# Mutating an antibody Fv against the SSC5D SRCR domain

The target is an SRCR domain of mouse soluble scavenger receptor cysteine-rich domain-containing protein SSC5D.

Target sequence: VRLADGPNRCAGRLEVWHAGLWGTVCDDSWDIRDATVACWELGCGKVRPRVGKTHYGPGTGPIWLDDMGCKGSEMSLSDCPSGAWGKHNCDHEEDVVLTCT

Starting Fv, numbered sequentially along each chain: VH: QVQLVQSGAEVKKPGASVKVSCKAFGYTFRYKQIHWVRQAPGQGLEWVGWISPRSGRTRYAQKFQGRVTMTRDTSISTAYMELSRLRSDDTAVYYCARMSDNIEGPFDSWGQGTMVTVSS VL: DIQMTQSPSSVSASVGDRVTIACQASQYIIFVLNWYQQRPGKAPQLLIYAADILESGVPSRFSGSGSGTDFTLTINSLQPEDFATYYCQQYDDKTATFGGGTKLEIK

Predicted starting complex, target first:
Amino acid sequence: VRLADGPNRCAGRLEVWHAGLWGTVCDDSWDIRDATVACWELGCGKVRPRVGKTHYGPGTGPIWLDDMGCKGSEMSLSDCPSGAWGKHNCDHEEDVVLTCT
Amino acid sequence: QVQLVQSGAEVKKPGASVKVSCKAFGYTFRYKQIHWVRQAPGQGLEWVGWISPRSGRTRYAQKFQGRVTMTRDTSISTAYMELSRLRSDDTAVYYCARMSDNIEGPFDSWGQGTMVTVSS
Amino acid sequence: DIQMTQSPSSVSASVGDRVTIACQASQYIIFVLNWYQQRPGKAPQLLIYAADILESGVPSRFSGSGSGTDFTLTINSLQPEDFATYYCQQYDDKTATFGGGTKLEIK
Repeated sequence: VRLADGPNRCAGRLEVWHAGLWGTVCDDSWDIRDATVACWELGCGKVRPRVGKTHYGPGTGPIWLDDMGCKGSEMSLSDCPSGAWGKHNCDHEEDVVLTCT
Repeated sequence: QVQLVQSGAEVKKPGASVKVSCKAFGYTFRYKQIHWVRQAPGQGLEWVGWISPRSGRTRYAQKFQGRVTMTRDTSISTAYMELSRLRSDDTAVYYCARMSDNIEGPFDSWGQGTMVTVSS
Repeated sequence: DIQMTQSPSSVSASVGDRVTIACQASQYIIFVLNWYQQRPGKAPQLLIYAADILESGVPSRFSGSGSGTDFTLTINSLQPEDFATYYCQQYDDKTATFGGGTKLEIK
């Protein structure tokens, strides 16, 4: 995973590598447990609160993941329940953004 | 100025259904969840469920599974909650509330409430 | 579901007093704990989110603290307009649960 278009590697739009392409994650049911796993996987500490959806702009590639269901203890997002790769009902206005400490 | 405007008070008999509307103003309706919370007279707040206006996806509190249906019409920025097989203990003020898109998910804007009275 | 237990159920205090309201969760919550103020006959209003962050326009006499299962709301210098009922609320598993409320009455 990576954080794109942010001020540093620990803040930005969340993107995941799949099938040779970077793609985004839909935020339809994204929550603090999902965000905690993402920050851990990135090596970026804890989730920083008060980050709105529009800070880092929409992505342009595929939307790879939707319906993330992390418990919060997973070592990576790929270990969490989710919808099928590339299956979603979203657009890029709903791309997950993330700020870690 | 974000505003949620709800439909007017309803009086129903036991066994009937009620449908409450919540029209959104001042923001892009499709991007923020609408939650429904009720409050029986003299009682605390009770969460009923949420709907995503964009996808139509819903989640209901277990107590209301099978009796509540939440819908929306994005063309008029309106969410609906329908509660069926009403009982007297469903008498309450029903609020709609918009969830912030912050990760914390607070309800940062509330409708004025709709009183639903269930009596014979 | 995570149950929220709020105490006390009511409190009477004088203008200028420091008041503390407690909220206890039945399970660990990370920090998604919100506080609402409800004046009689009105809809609730967001006061504090993420346990300790004040909503815009909320006076600095309000503060929140806590983590895990134990959270508090404090009013450091009670004012007449603070007469209301206060609710905590968690949103940890895409469902919401409210505490039972604390009614603050001014002597």

All structures here are computed, and every binding outcome is a prediction drawn from them, not a measurement.

## 1. Heavy D101Y/I103K

Predicted binding is sharply reduced by heavy D101Y/I103K. In the starting Fv, our first template, these CDR-H3 residues both meet the target: heavy D101 rests against target K53, and heavy I103 against target D31, I32 and A35. The mutant cannot be placed reliably. Lysine may suit the nonpolar I32 and A35 poorly, but either mutation could be responsible.

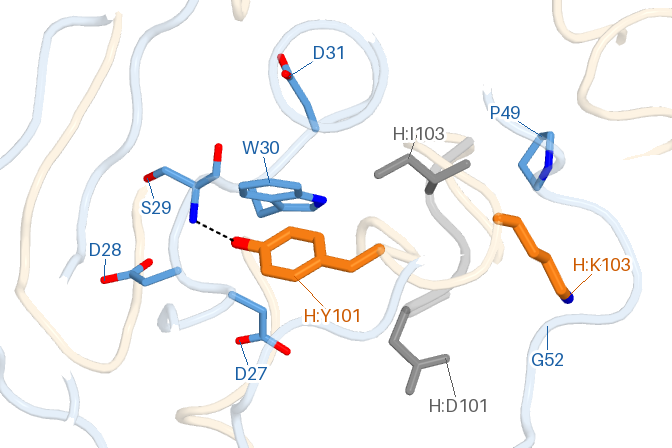
Heavy D101Y/I103K near target W30, D31 and P49, with old side chains gray, new ones orange and target residues blue. Here and below, any dashes link polar atoms that lie close in one sampled model; a bond that most other predictions lack is treated as absent in the text.

## 2. Heavy N102G/F107L

Heavy N102G/F107L leaves predicted binding essentially unchanged. In CDR-H3, heavy N102 only grazes target R50 and V51, and glycine still grazes R50. Heavy position 107 makes no lasting contact either way. Nearby gains, light F31 against target V47 and light A50 against target P49, may offset a lost salt bridge between light K94 and target D34. The template stays.

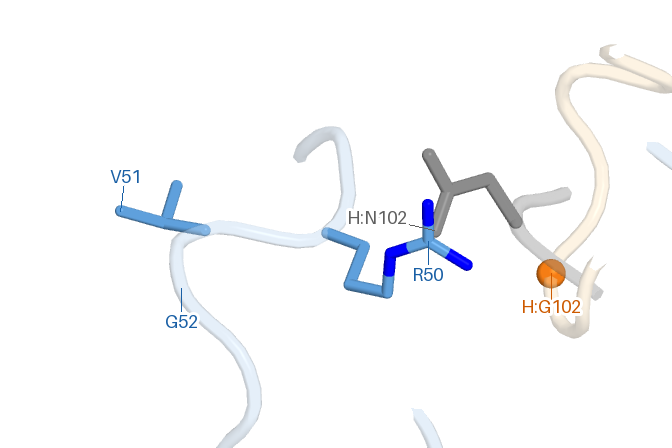
Heavy N102G beside target R50, V51 and G52.

## 3. Heavy Y31R

With heavy Y31R, the Fv is less likely to bind, by the model. This CDR-H1 tyrosine lies against target E93 and E94, with a backbone hydrogen bond to target K53. Arginine looks a natural partner for glutamates, yet no dependable pose emerges. The ring's packing may matter more here than opposite charge.

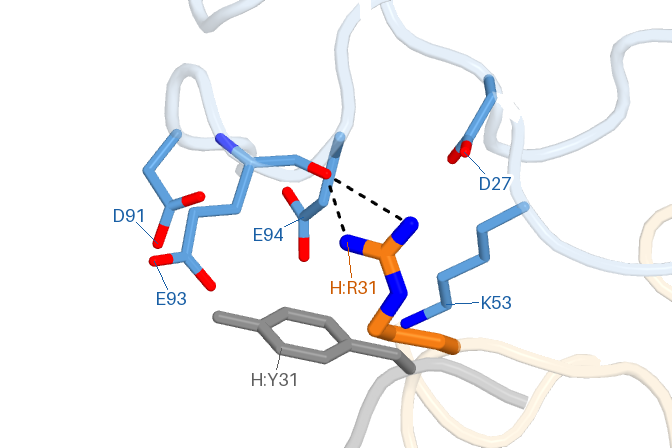
Heavy Y31R near target K53, D91, E93 and E94.

## 4. Heavy R54Y/light Y49W

Heavy R54Y/light Y49W greatly reduces predicted binding. Heavy R54, in CDR-H2, forms salt bridges with target D28 and E94 and hydrogen-bonds to target N89. Light Y49, a framework residue, hydrogen-bonds to target R50. The new contacts are uncertain. Removing a positive charge from between acids is a plausible cause, though the bulkier tryptophan may contribute.

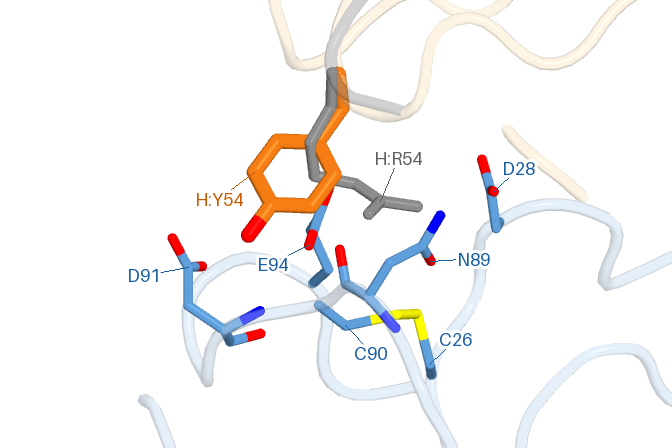
Heavy R54Y, overlaid on the template's pose, among target D28, N89, C90 and E94.

## 5. Heavy S55L/light Y49E

The heavy S55L/light Y49E mutant is far less likely to bind, by the model, and has no trustworthy pose. Leucine lacks the hydroxyl of heavy S55, a CDR-H2 hydrogen-bond partner of target D28. Glutamate could in principle pair with target R50, but it removes the ring lying against that residue. Either loss could matter.

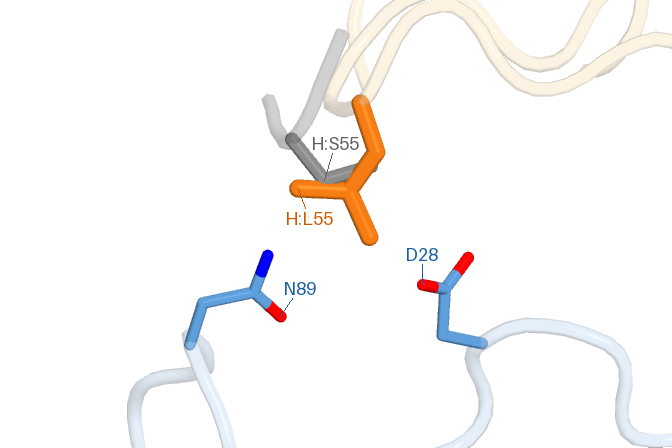
Heavy S55L near target D28 and N89.

## 6. Light K94N

Light K94N reduces predicted binding. This CDR-L3 lysine forms salt bridges with target D31 and D34 and hydrogen-bonds to the backbone of target S29. The mutant's placement is unclear, but a short, neutral asparagine probably lacks both the reach and the charge for this acidic site.

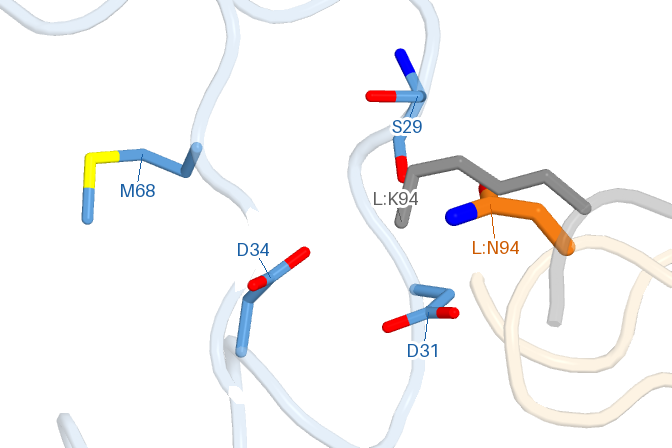
Light K94N with target S29, D31, D34 and M68.

## 7. Heavy N102D

Predicted binding falls with heavy N102D. The asparagine only brushes target R50 and V51, so one might expect aspartate to gain a salt bridge at little cost. Instead the model finds no convincing pose, and the old contacts do not explain why.

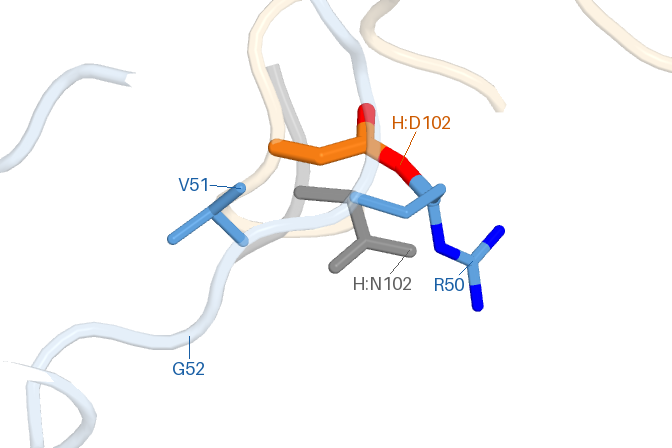
Heavy N102D next to target R50, V51 and G52.

## 8. Light D93N

Light D93N improves predicted binding and becomes the template. The CDR-L3 aspartate has no stable contact, whereas asparagine settles against target R33. Elsewhere, heavy D101 loses its packing with target K53. The mutation keeps the shape and removes a charge, so it may ease repulsion from nearby target D31.

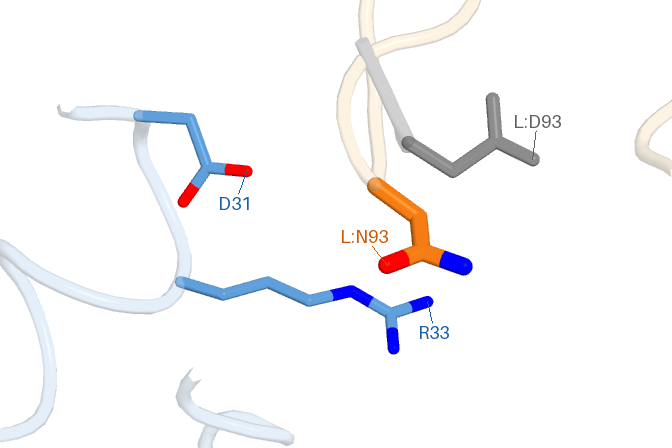
Light D93N beside target D31 and R33.

## 9. Light F31R/Y91W

Predicted binding is about the same with light F31R/Y91W, so neither mutation is kept. In CDR-L1, light F31 covers target I32, V47 and P49, while arginine retains only P49. In CDR-L3, light Y91 skims target D31 and I32, while tryptophan packs against target S29 and D31. Heavy I103 also gains contact with target W30. Losses and gains may cancel.

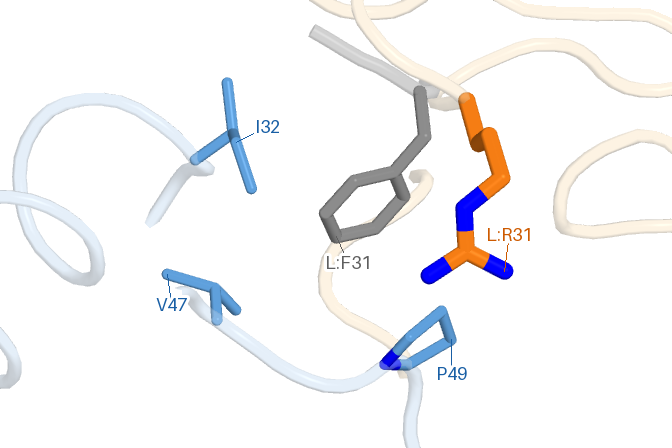
Light F31R near target I32, V47 and P49.

## 10. Light D92F

Light D92F makes no real difference to predicted binding, and the template stays. This CDR-L3 position trades a salt bridge with target R33 for packing against target I32 and R33, while light N93 gains a hydrogen bond to that arginine. The new contacts seem to compensate for the lost charge pair.

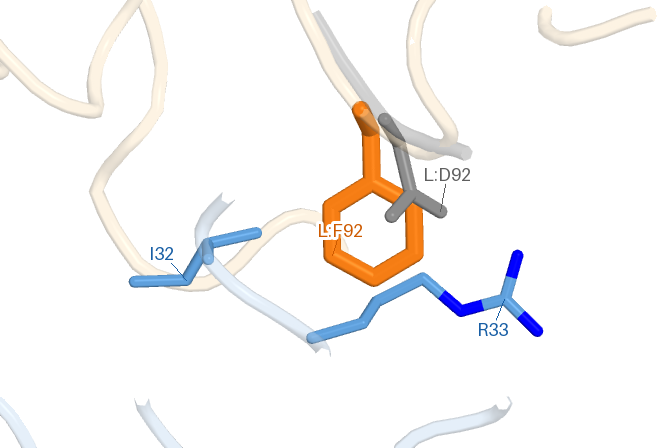
Light D92F alongside target I32 and R33.

## 11. Light I30D/I53V

By the model, light I30D/I53V is more likely to bind, and both mutations join the template. Light position 30, in CDR-L1, exchanges packing against target I32 for a salt bridge with target K46. Light position 53, in CDR-L2, loses its faint contact with target P49 and V51. Light N93 adds a backbone hydrogen bond to target D31. The salt bridge is an appealing explanation, but neither mutation is tested alone.

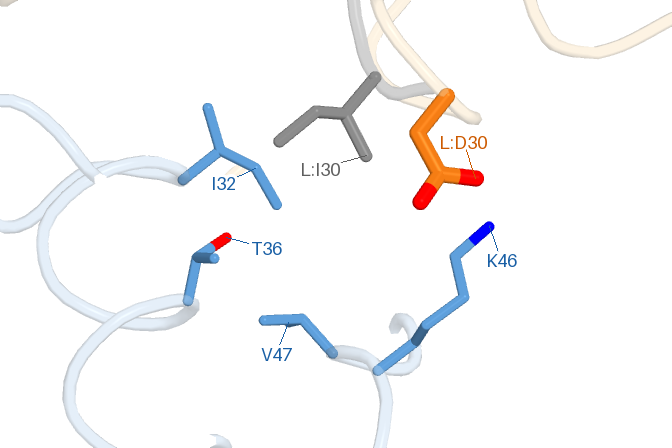
Light I30D with target I32, T36, K46 and V47.

## 12. Heavy Y31H/light D92S

Heavy Y31H/light D92S lowers predicted binding. Histidine keeps the hydrogen bond to target D91 and the packing against E94, but no longer packs against target D91 or E93. Serine gives up the salt bridge with target R33 without the packing that phenylalanine offers there. Both losses may count, despite a new contact between heavy I103 and target A35.

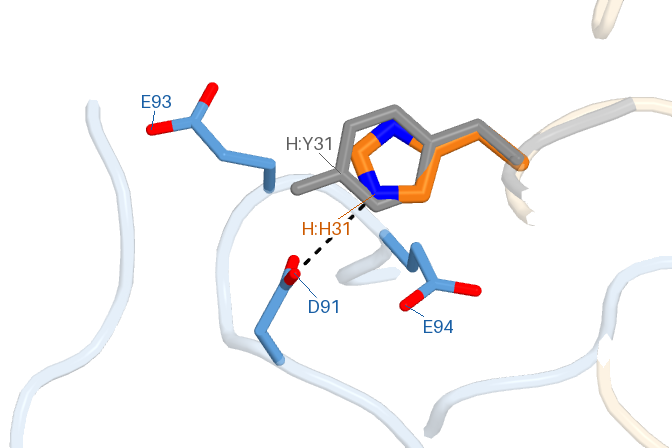
Heavy Y31H beside target D91, E93 and E94.

## 13. Heavy Q33L/I103V

Predicted binding is improved by heavy Q33L/I103V, and the pair is carried forward. In CDR-H1, leucine gives up glutamine's hydrogen bond to the target D28 backbone but extends its packing to target S29. Valine keeps isoleucine's contacts with target D31 and I32.

The light chain gains as well: light Y49 and Y91 hydrogen-bond to the backbones of target G52 and S29, respectively, and light A50 meets target P49. This suggests the whole Fv seats better, though the credit cannot be divided.

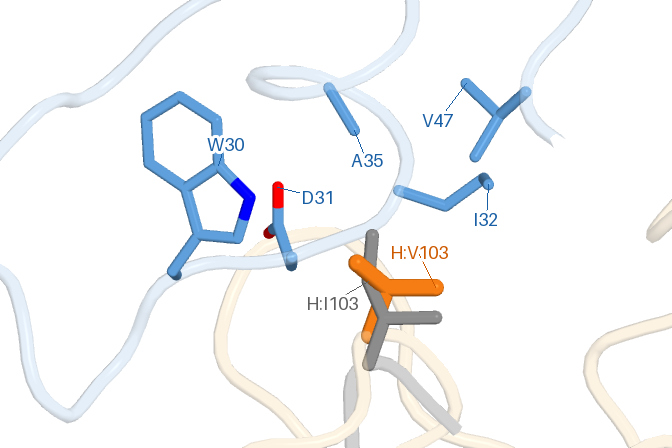
Heavy I103V near target W30, D31, I32 and A35.

## 14. Heavy D101S/light Y28A

Heavy D101S/light Y28A brings a large drop in predicted binding. In the current template, heavy D101 forms a salt bridge with target R50, and light Y28, in CDR-L1, hydrogen-bonds to target K46. The mutant has no reliable pose, but serine lacks the charge and alanine the hydroxyl, so both contacts are probably lost.

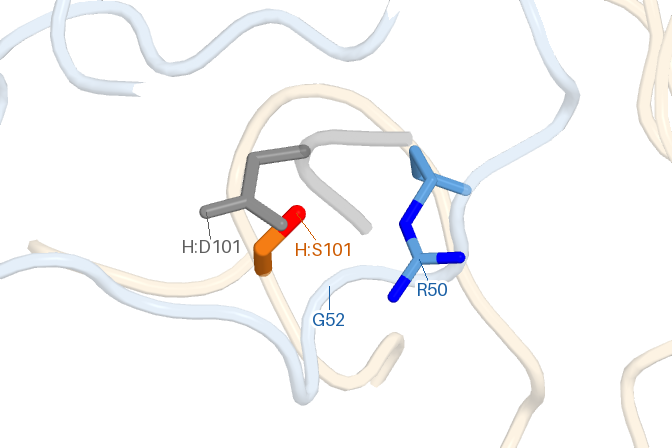
Heavy D101S with target R50 and G52.

## 15. Heavy Y31H/D101N

The model makes heavy Y31H/D101N much less likely to bind. Histidine still lies against target E93 and E94 but loses target D91. Asparagine hardly reaches target R50, so that salt bridge goes, along with heavy N102's hydrogen bond to the R50 backbone. CDR-H2 contacts shift without making up the difference. Every mutant replacing heavy D101 fares far worse, which points to the aspartate, although each carries another mutation.

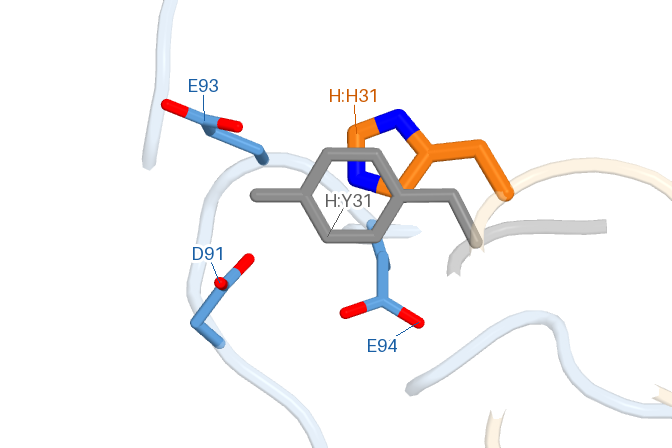
Heavy Y31H shown with target D91, E93 and E94.

## 16. Light K94S

With light K94S, predicted binding is reduced. The template's lysine pairs with target D27, D31 and D34 and hydrogen-bonds to the backbones of target S29 and M68. Serine retains only a backbone hydrogen bond to target D31, and light Y91 loses its bond to target S29. As with asparagine, the missing length and charge are the likely cause.

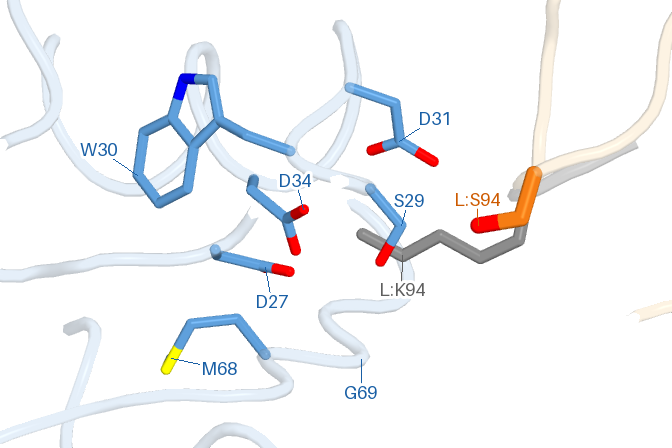
Light K94S among target D27, S29, D31, D34 and M68.

## The best design and what the target wants

The best design is mutant 13, which carries heavy Q33L/I103V and light I30D/I53V/D93N. Its predicted binding is greatly improved over the start, and its interface is modelled with confidence.

Final Fv: VH: QVQLVQSGAEVKKPGASVKVSCKAFGYTFRYKLIHWVRQAPGQGLEWVGWISPRSGRTRYAQKFQGRVTMTRDTSISTAYMELSRLRSDDTAVYYCARMSDNVEGPFDSWGQGTMVTVSS VL: DIQMTQSPSSVSASVGDRVTIACQASQYIDFVLNWYQQRPGKAPQLLIYAADVLESGVPSRFSGSGSGTDFTLTINSLQPEDFATYYCQQYDNKTATFGGGTKLEIK

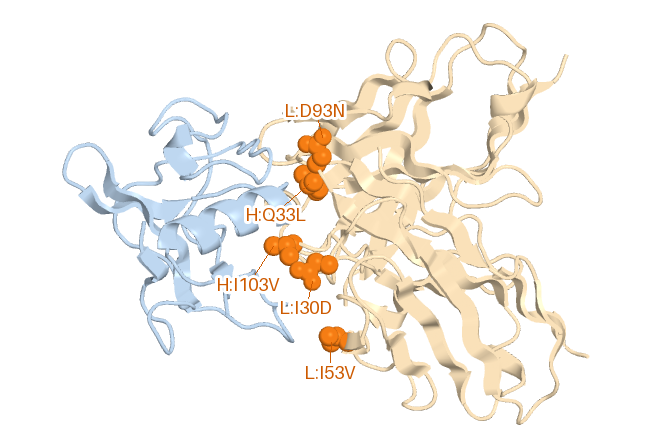
The final complex, with the target pale blue, the Fv pale orange and side chains that differ from the start as orange spheres.

The predictions favor long, positive side chains facing the target's acids. Light K94 serves target D27, D31 and D34 and has the most direct support, from single mutations. Heavy R30, R54 and R57 together engage target D27, D28, D66, D67, D91 and E94. Tyrosine is nonetheless preferred at heavy 31, where it lies against acidic residues.

Toward the target's basic residues, the predictions favor aspartate at heavy 101 for target R50, and neutral asparagine at light 93 beside target R33. Light 92 accepts either aspartate or phenylalanine. Light D30's salt bridge is not evident in the final model, where light Y28 engages target K46.

Nonpolar packing completes the modelled interface: heavy V103 and light F31 and V32 gather around target I32, while heavy L33 and W50 meet target S29.

The predictions argue against short, neutral residues at light 94, arginine at heavy 31 and aspartate at heavy 102. On the weaker evidence of paired mutations, they also discourage replacing heavy R54, S55 or D101, or light Y28 or Y49, and putting lysine at heavy 103.